The target was NAD(P)H dehydrogenase (quinone) from Mesangiospermae.

Target sequence: MLNTDLEKDGTYPPVVEAFRQKILEADSVLFASPEYNYSVTAPLKNAIDWASRPPNVWADKAAAIVSAGGGFGGGRSQYHLRQIGVYLDLHFINKPEFFLNGRRPPAKFDSDGNLTDAETKEKLKGVLLALHSFTLRLQGKC

Starting minibinder sequence: RDRRLRDRRRVLEEFDDDDDGGDFAAIFAALLKLLPEFNPESKVKIIAIFPYDDDDDDDDDVVIIIVSFDPENFRFVIDFFVLDDDLRR

Predicted starting complex, target first:
């Protein structure tokens, strides 16, 4: 729960200001969003709320989401996070998608970690490439 | 130096304690290798945000981990933010 009593004089606690500064300095954000009860976790939501306080440091940033979870790979947390992002003025990429299904019984990473690790790495690289390109488009640099 | 290595190991161990922890540990490890590939020539600063619930001890701390790349020193940076809401007392 965000404690607004610490917002006096338009300043926030030092750790919050440092967190907000890292976001402000970034051009784009990759959220690693766990799923709890079909939604984002409380830690993530609290962090989002702290950085959303005036001035909103999320505004006009490109964003992407990676998630993991049960049968939907955390997909419902992504659905909720995208809706939260509407209020924050975040610009999410649509593709590629990234959902890591930890509860579907494909083989775990084998003892060498090859097939699943390699696929996960390539999918994550694809997300980062798309986010990078989208950030440049938003900034008018491509 | 040694603090950054301990911090990375601590993060990976904490992810391993979760139902989805192994999956997020894999994502985190992959990001540590991939972010430097994106930044040497790029003027785009991508950060990754990993929420972490530090319920393993008595503290109700909310920990957010930001992974970023420092292009001036060609290294990734891991920042921990303890967003403690016990301050409402």
């Amino acid at each position: 729960m965000l404690n607004t009593d610490l917002e006096k004089d338009g300043t926030y606690p030092p750790v919050v200001e440092a967190f907000r500064q890292k976001i402000l300095e970034a051009d784009s954000v990759l959220f690693a969003s766990p799923e709890y009860n079909y939604s984002v976790t409380a830690p993530l939501k609290n962090a989002i709320d702290w950085a959303s306080r005036p001035p909103n440091v999320w505004a006009d940033k490109a964003a992407a989401i990676v998630s993991a979870g049960g049968g939907f790979g955390g997909g419902r947390s992504q659905y909720h996070l995208r809706q939260i992002g509407v209020y924050l003025d975040l610009h999410f990429i649509n593709k590629p998608e990234f959902f890591l299904n930890g509860r579907r019984p494909p083989a775990k990473f084998d003892s060498d970690g090859n097939l699943t690790d390699a696929e996960t790495k390539e999918k994550l690289k694809g997300v980062l490439l798309a986010l990078h390109s989208f950030t440049l488009r938003l900034q008018g640099k491509c | 130096r040694d603090r950054r290595l301990r911090d990375r190991r601590r993060v990976l161990e904490e992810f391993d304690d979760d139902d989805d922890g192994g999956d997020f540990a894999a994502i985190f490890a992959a990001l540590l290798k991939l972010l430097p590939e994106f930044n040497p020539e790029s003027k785009v600063k991508i950060i990754a945000i990993f929420p972490y619930d530090d319920d393993d001890d008595d503290d109700d701390d909310v920990v957010i981990i930001i992974v970023s790349f420092d292009p001036e020193n060609f290294r990734f940076v891991i920042d921990f933010f303890v967003l403690d809401d016990d301050l409402r007392r």

All structures and binding outcomes described here were predicted by a model rather than measured.

The first variant made the swap I47A in the binder's first strand, where isoleucine lay against target I23, A26 and V29. Relative to the starting design, predicted binding deteriorated. Alanine kept the backbone hydrogen bonds to target S28 and L30 but lost the side-chain contacts, suggesting that strand pairing needed nonpolar packing alongside it. The starting sequence remained the working design.

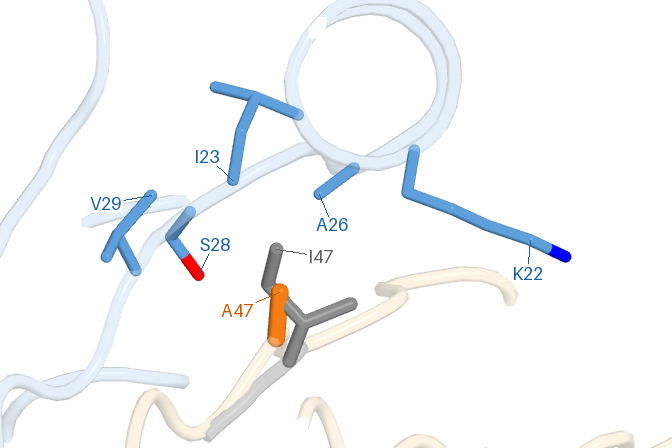
I47A beside target I23, A26 and V29, with the old side chain gray, the new one orange and target residues blue. Only one of the repeated predictions is pictured each time, with dashes for its possible hydrogen bonds; some don't hold up in repeat predictions, and the text doesn't count them.

I47L replaced the same isoleucine with its isomer. In this variant, predicted recognition of the target was poorer than in the working design. Leucine kept target I23 and A26 but traded V29 for K22, and the binder's second helix lost some contacts. In this pose, isoleucine's shape apparently mattered as well as its hydrophobicity.

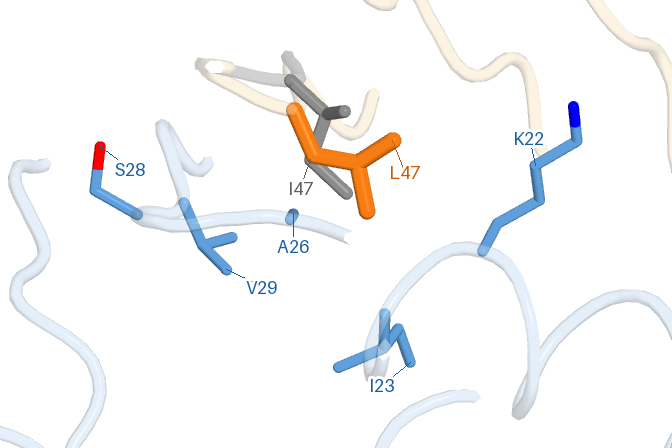
I47L with target K22, I23, A26 and V29.

F24T, in the second helix, removed a ring that rested on target A32, S33, P34, S67 and A68. The swap was neutral for predicted binding and was not kept. Threonine still met A32 and P34 and hydrogen-bonded to the A68 backbone, while binder I27 reached target F109 and L124. These gains may have offset the lost packing.

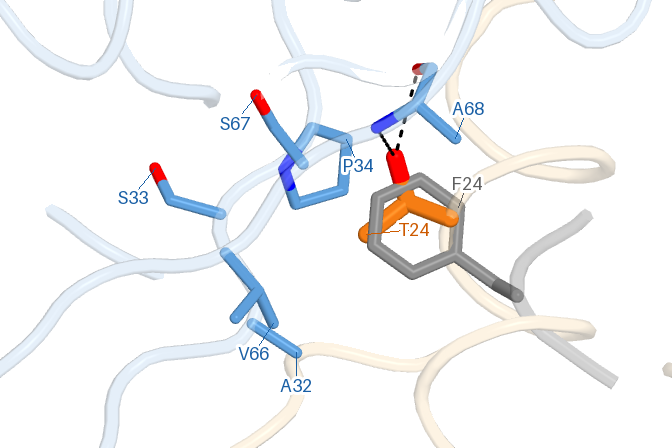
F24T with target A32, P34 and A68.

A48M+F50M+I64K changed first-strand residues touching target L30 and A32, and a second-strand isoleucine touching target F19 and A47. According to the prediction, this variant bound worse than the working design. M48 reached both L30 and A32, M50 only grazed A32, and K64 found no stable partner. Putting a charge at a nonpolar patch was a plausible cost, though no swap was tested alone.

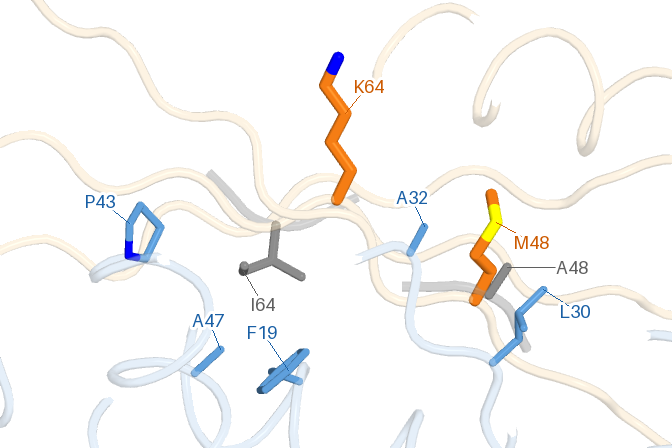
I64K and A48M with target F19, L30, A32 and A47.

In A26Q+I27L+I49A, the old helix residues were A26, which brushed target F109, and I27, which met target V66 and F98. On the first strand, I49 had touched target V29 and W58 and paired with the backbone of L30 and A32. Against the working design, predicted binding was stronger, and all three swaps were carried forward.

Q26 now leaned on target F109, L27 added target S67 and L124, and A49 moved to target P43 and L44. The pose shifted, and the strand pairing slid by two residues, with binder I47 taking over the backbone bonds of position 49. Fuller helix packing or the new register could explain the gain, but no single swap could be credited.

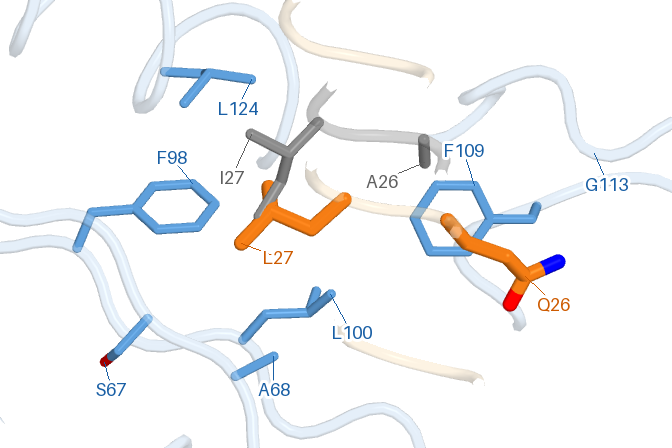
I27L and A26Q with target S67, F98, F109 and L124.

L27A+L31A+S42F shortened two helix leucines that together covered target L30, V66, S67, F98, L124 and L128, and replaced a loop serine hydrogen-bonded to target H132. Relative to the new working design, computed binding deteriorated sharply. The alanines scarcely reached the target, while F42 lay against target L131, H132 and T135. That added surface probably could not compensate for hollowing out the helix's nonpolar face.

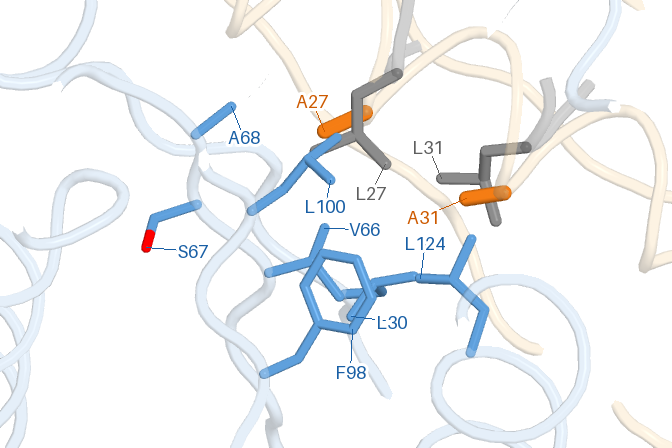
L27A and L31A with target L30, V66, F98 and L124.

D20R+L27I+L31F altered the same leucines, along with a loop aspartate that formed a salt bridge with target R103 and a hydrogen bond to the G70 backbone. Modelled recognition was far poorer than in the working design. R20 gave up both links and met target Y36, I27 shifted to target A68, L100 and F109, and F31 kept leucine's partners. Charge reversal and a poorer helix fit may both have contributed.

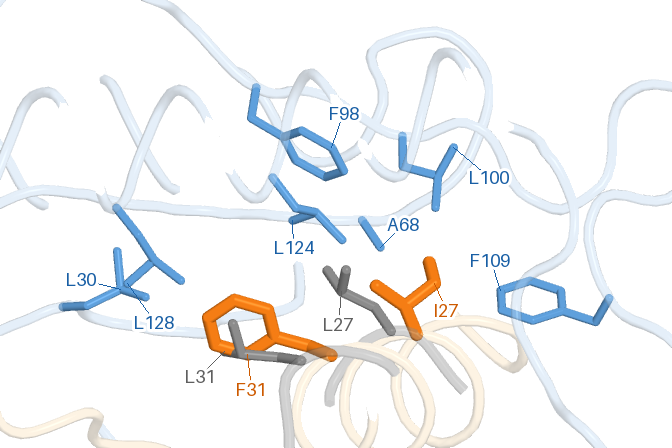
L27I and L31F with target L30, A68, F109, L124 and L128.

D86F lay in the binder's tail, where the aspartate was linked to target N3 by a backbone hydrogen bond. It was predicted to be unfavorable for binding. Phenylalanine touched target L6, but the N3 bond disappeared, as did the pairing of binder K43 with target S28. The nonpolar contact seemed a poor trade for those bonds.

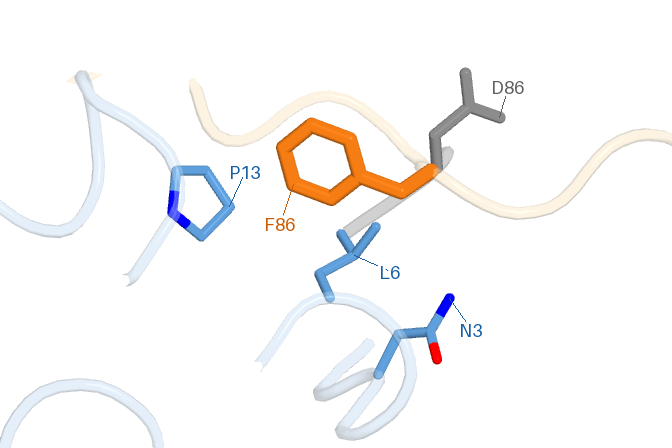
D86F with target N3, L6 and P13.

L31E+F38N+L87F changed the helix leucine on target L30, L124 and L128, a loop phenylalanine on target L128, L129 and H132, and a tail leucine by target L6, P13 and W50. The prediction had this variant binding far worse than the working design. It could not be placed reliably, so its contacts were unknown. Introducing charged and polar groups at a hydrophobic surface was a likely cause.

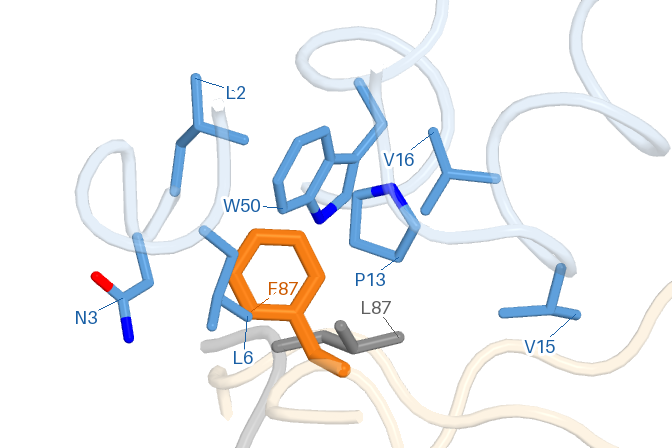
L87F laid onto the earlier design's pose, with target L6, P13 and W50.

A48L enlarged a first-strand alanine that only skimmed target A32. Compared with the working design, expected binding was much weaker. Leucine reached target L30 and binder V44 gained contacts, but binder F28 and L31 lost target A32 and L128, respectively. Extra bulk on the strand may have unseated the helix beside it.

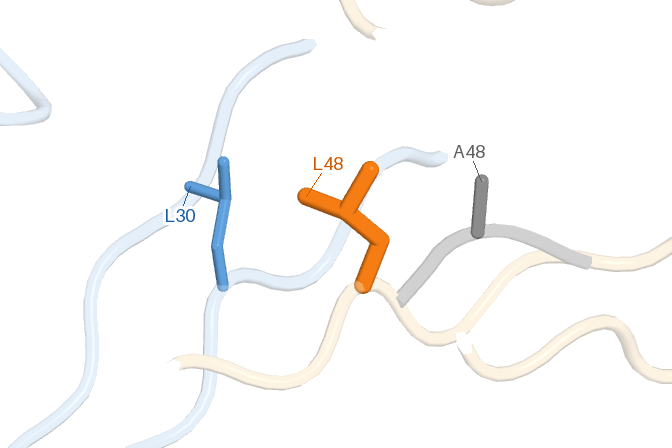
A48L with target L30, the old binder laid onto the new pose.

F24I returned to the helix phenylalanine, which now sat on target A32, S33 and P34. Predicted binding declined relative to the working design. Isoleucine kept those partners and added target S67 and A68, yet binder D23 lost its hydrogen bond to target G102, and binder F28 left A32. Branching close to the backbone perhaps nudged the helix, at a cost greater than the local gain.

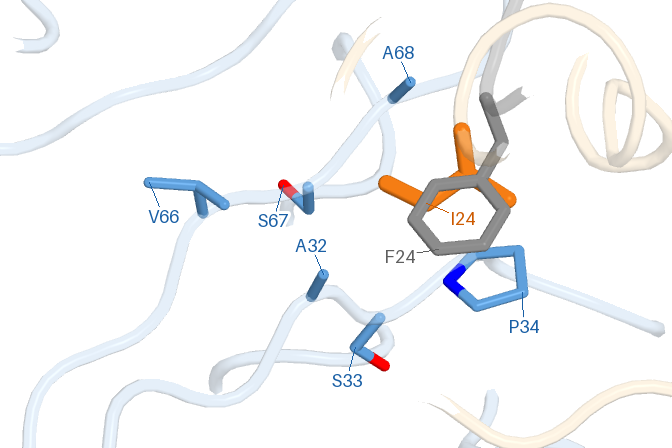
F24I with target A32, S33, P34, S67 and A68.

K45E reversed the charge of a first-strand lysine that lay along target K22, E25 and A26 and made a salt bridge with E25. Computed recognition was about equal to that of the working design, which was retained. Glutamate preserved the backbone pairing with target S28 and L30 despite the like charge of E25 nearby, and binder S68 gained a hydrogen bond to target K22. The backbone seemed to matter more here than the charge.

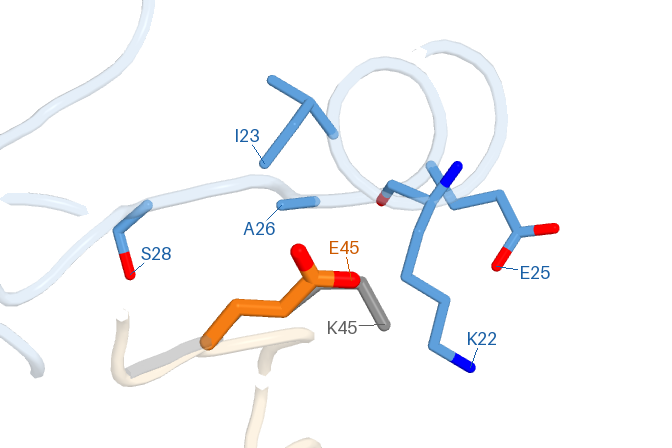
K45E with target K22, E25, A26 and S28.

K43P+R88H+R89Q replaced a loop lysine whose backbone paired with target D27 and S28, and two tail arginines, one touching target N46 and the other engaging target M1, N3 and D5. The combination was unfavorable for modelled binding. The pose shifted, leaving P43 and Q89 with only glancing contacts and H88 with no lasting one. Proline lacks an amide hydrogen and may have disrupted the pairing, although losing the tail's salt bridge to D5 could also have mattered.

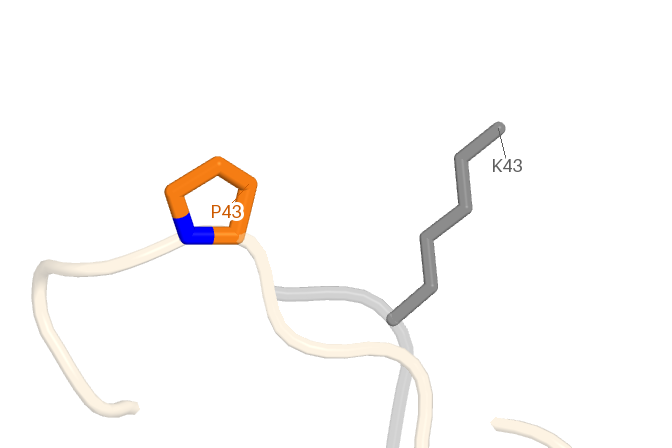
K43P, the old binder laid onto the new pose, with no target residue near enough to draw.

D79Y, in the third strand, replaced an aspartate that formed a salt bridge with target K22. According to the model, the variant bound less well than the working design. Tyrosine lay against K22 and hydrogen-bonded to it, with no changes elsewhere. This suggested that the lysine was better served by an opposite charge than by a neutral partner.

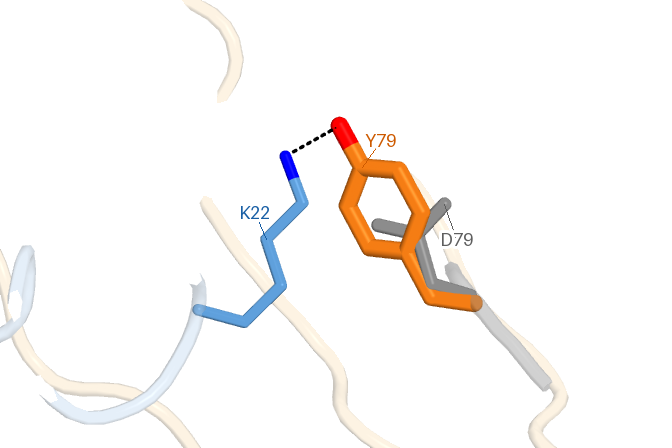
D79Y with target K22.

K33F exchanged a second-helix lysine that donated a hydrogen bond to target N114. Set against the working design, predicted binding was weaker. The ring made no persistent target contact, and binder D23 and L31 lost target G102 and L128, despite gains elsewhere. This edge of the interface probably suited a flexible polar side chain.

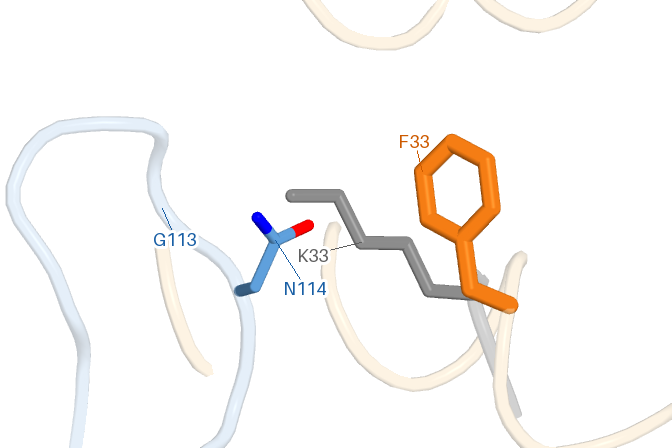
K33F with target G113 and N114.

E37W, at the end of the second helix, replaced a glutamate that formed a salt bridge with target K125. In this variant, predicted recognition improved over the working design, and the swap was carried forward. Tryptophan spread across target K125, L128 and L129, taking over L129 from binder F38. Covering the leucines and the lysine's aliphatic stem was probably worth more than the charge pair.

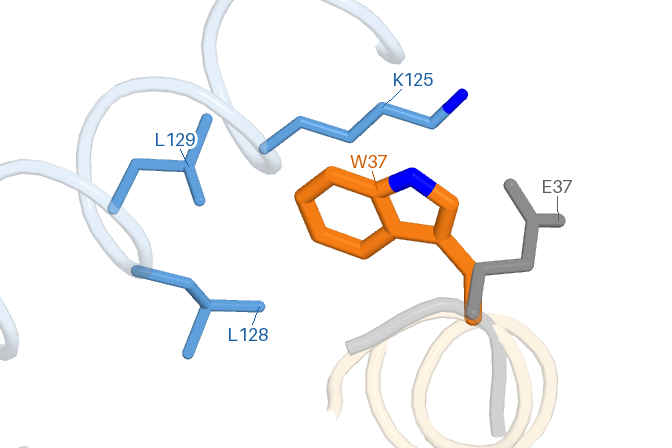
E37W with target K125, L128 and L129.

I46N changed a first-strand isoleucine resting on target L30. Relative to the working design, now carrying W37, computed binding fell steeply. No dependable bound arrangement emerged, so there were no new contacts to inspect. A polar amide may have been poorly tolerated against L30, or may have disturbed the binder's own core.

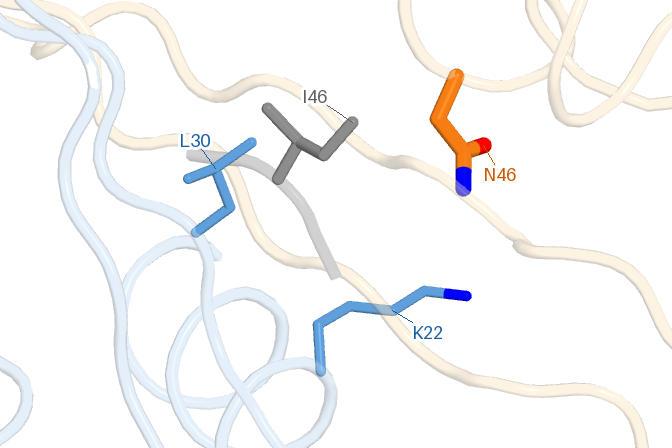
I46N laid onto the earlier design's pose, with target K22 and L30.

L34Q replaced a second-helix leucine lying against target L124 and K125. Modelled recognition was poorer than in the working design. Glutamine made only faint contact with those residues and target K121, although binder L27 gained target A68 and L100. The position appeared to need a nonpolar side chain to sit closely against the target helix.

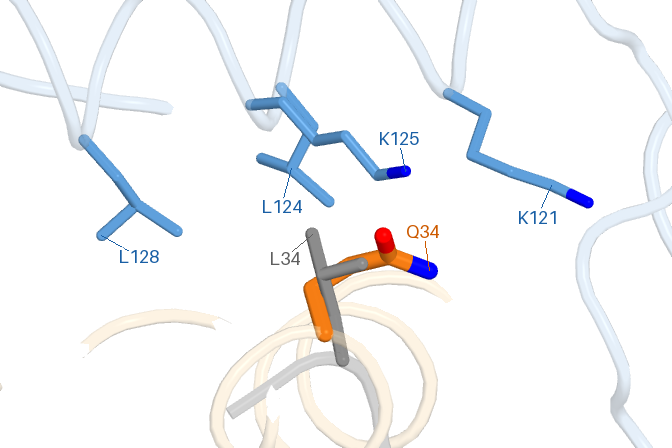
L34Q with target K121, L124, K125 and L128.

F15Q lay in the first helix, where phenylalanine had no consistent contact with the target. It was predicted to be neutral for binding and was not adopted. Glutamine brushed target R103, while binder D20 lost its links to target G70 and R103 and binder L27 gained target A68. The contacts did not clearly explain why the losses cost so little.

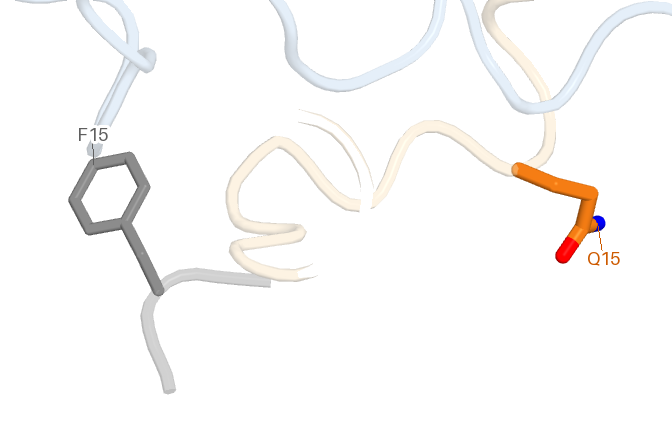
F15Q, the old binder laid onto the new pose, with no target residue in drawing range.

The best design overall was A26Q+I27L+E37W+I49A. It was predicted to bind far better than the starting design, with a confidently modelled interface.

Final sequence: RDRRLRDRRRVLEEFDDDDDGGDFAQLFAALLKLLPWFNPESKVKIIAAFPYDDDDDDDDDVVIIIVSFDPENFRFVIDFFVLDDDLRR

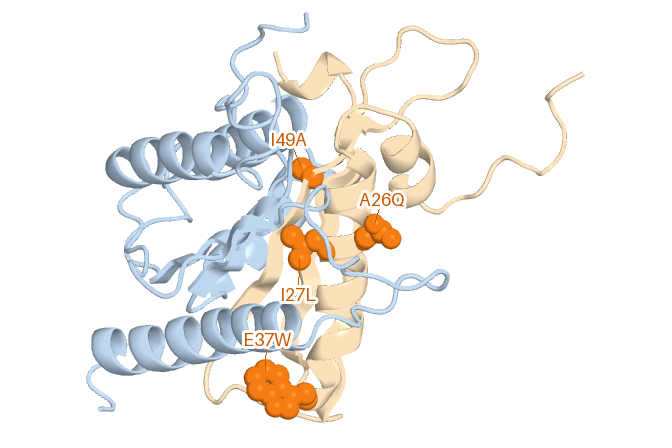
The final complex, with the target pale blue, the binder pale orange and side chains that differ from the start as orange spheres.

Taken together, the predictions favored a binder that laid a nonpolar helix face across target L30, V66, F98, L124, L128 and L129. Binder L27, L31, L34 and F38 supplied that face, and W37, the only improvement isolated in a single swap, extended it. At binder position 24, phenylalanine did better than isoleucine, while threonine was tolerated in the starting pose. Around the rim, the preferred side chains were polar, with binder K33 meeting target N114 and binder D79 meeting target K22.

They also favored a binder strand paired with the target's backbone from D27 to A32, through binder positions 43, 45 and 47. Position 45 accepted either charge, position 46 preferred hydrophobic isoleucine, and position 48 did best when small. Isoleucine beat alanine and leucine at 47, though that was tested only before the register moved, and alanine at 49 was supported only in combination with Q26 and L27. Binder I64, I66 and F81 completed the interface with nonpolar cover around target F19.

The predictions argued against polar or shortened side chains on these hydrophobic surfaces, bulk at binder position 48, and the aromatic swaps tried at 33, 79 and 86. Proline at 43 was suspect but never isolated. Trading a salt bridge for a ring helped where the ring could also cover target leucines, and added local contacts were no guarantee of better predicted binding when the helix or strand lost its hold elsewhere.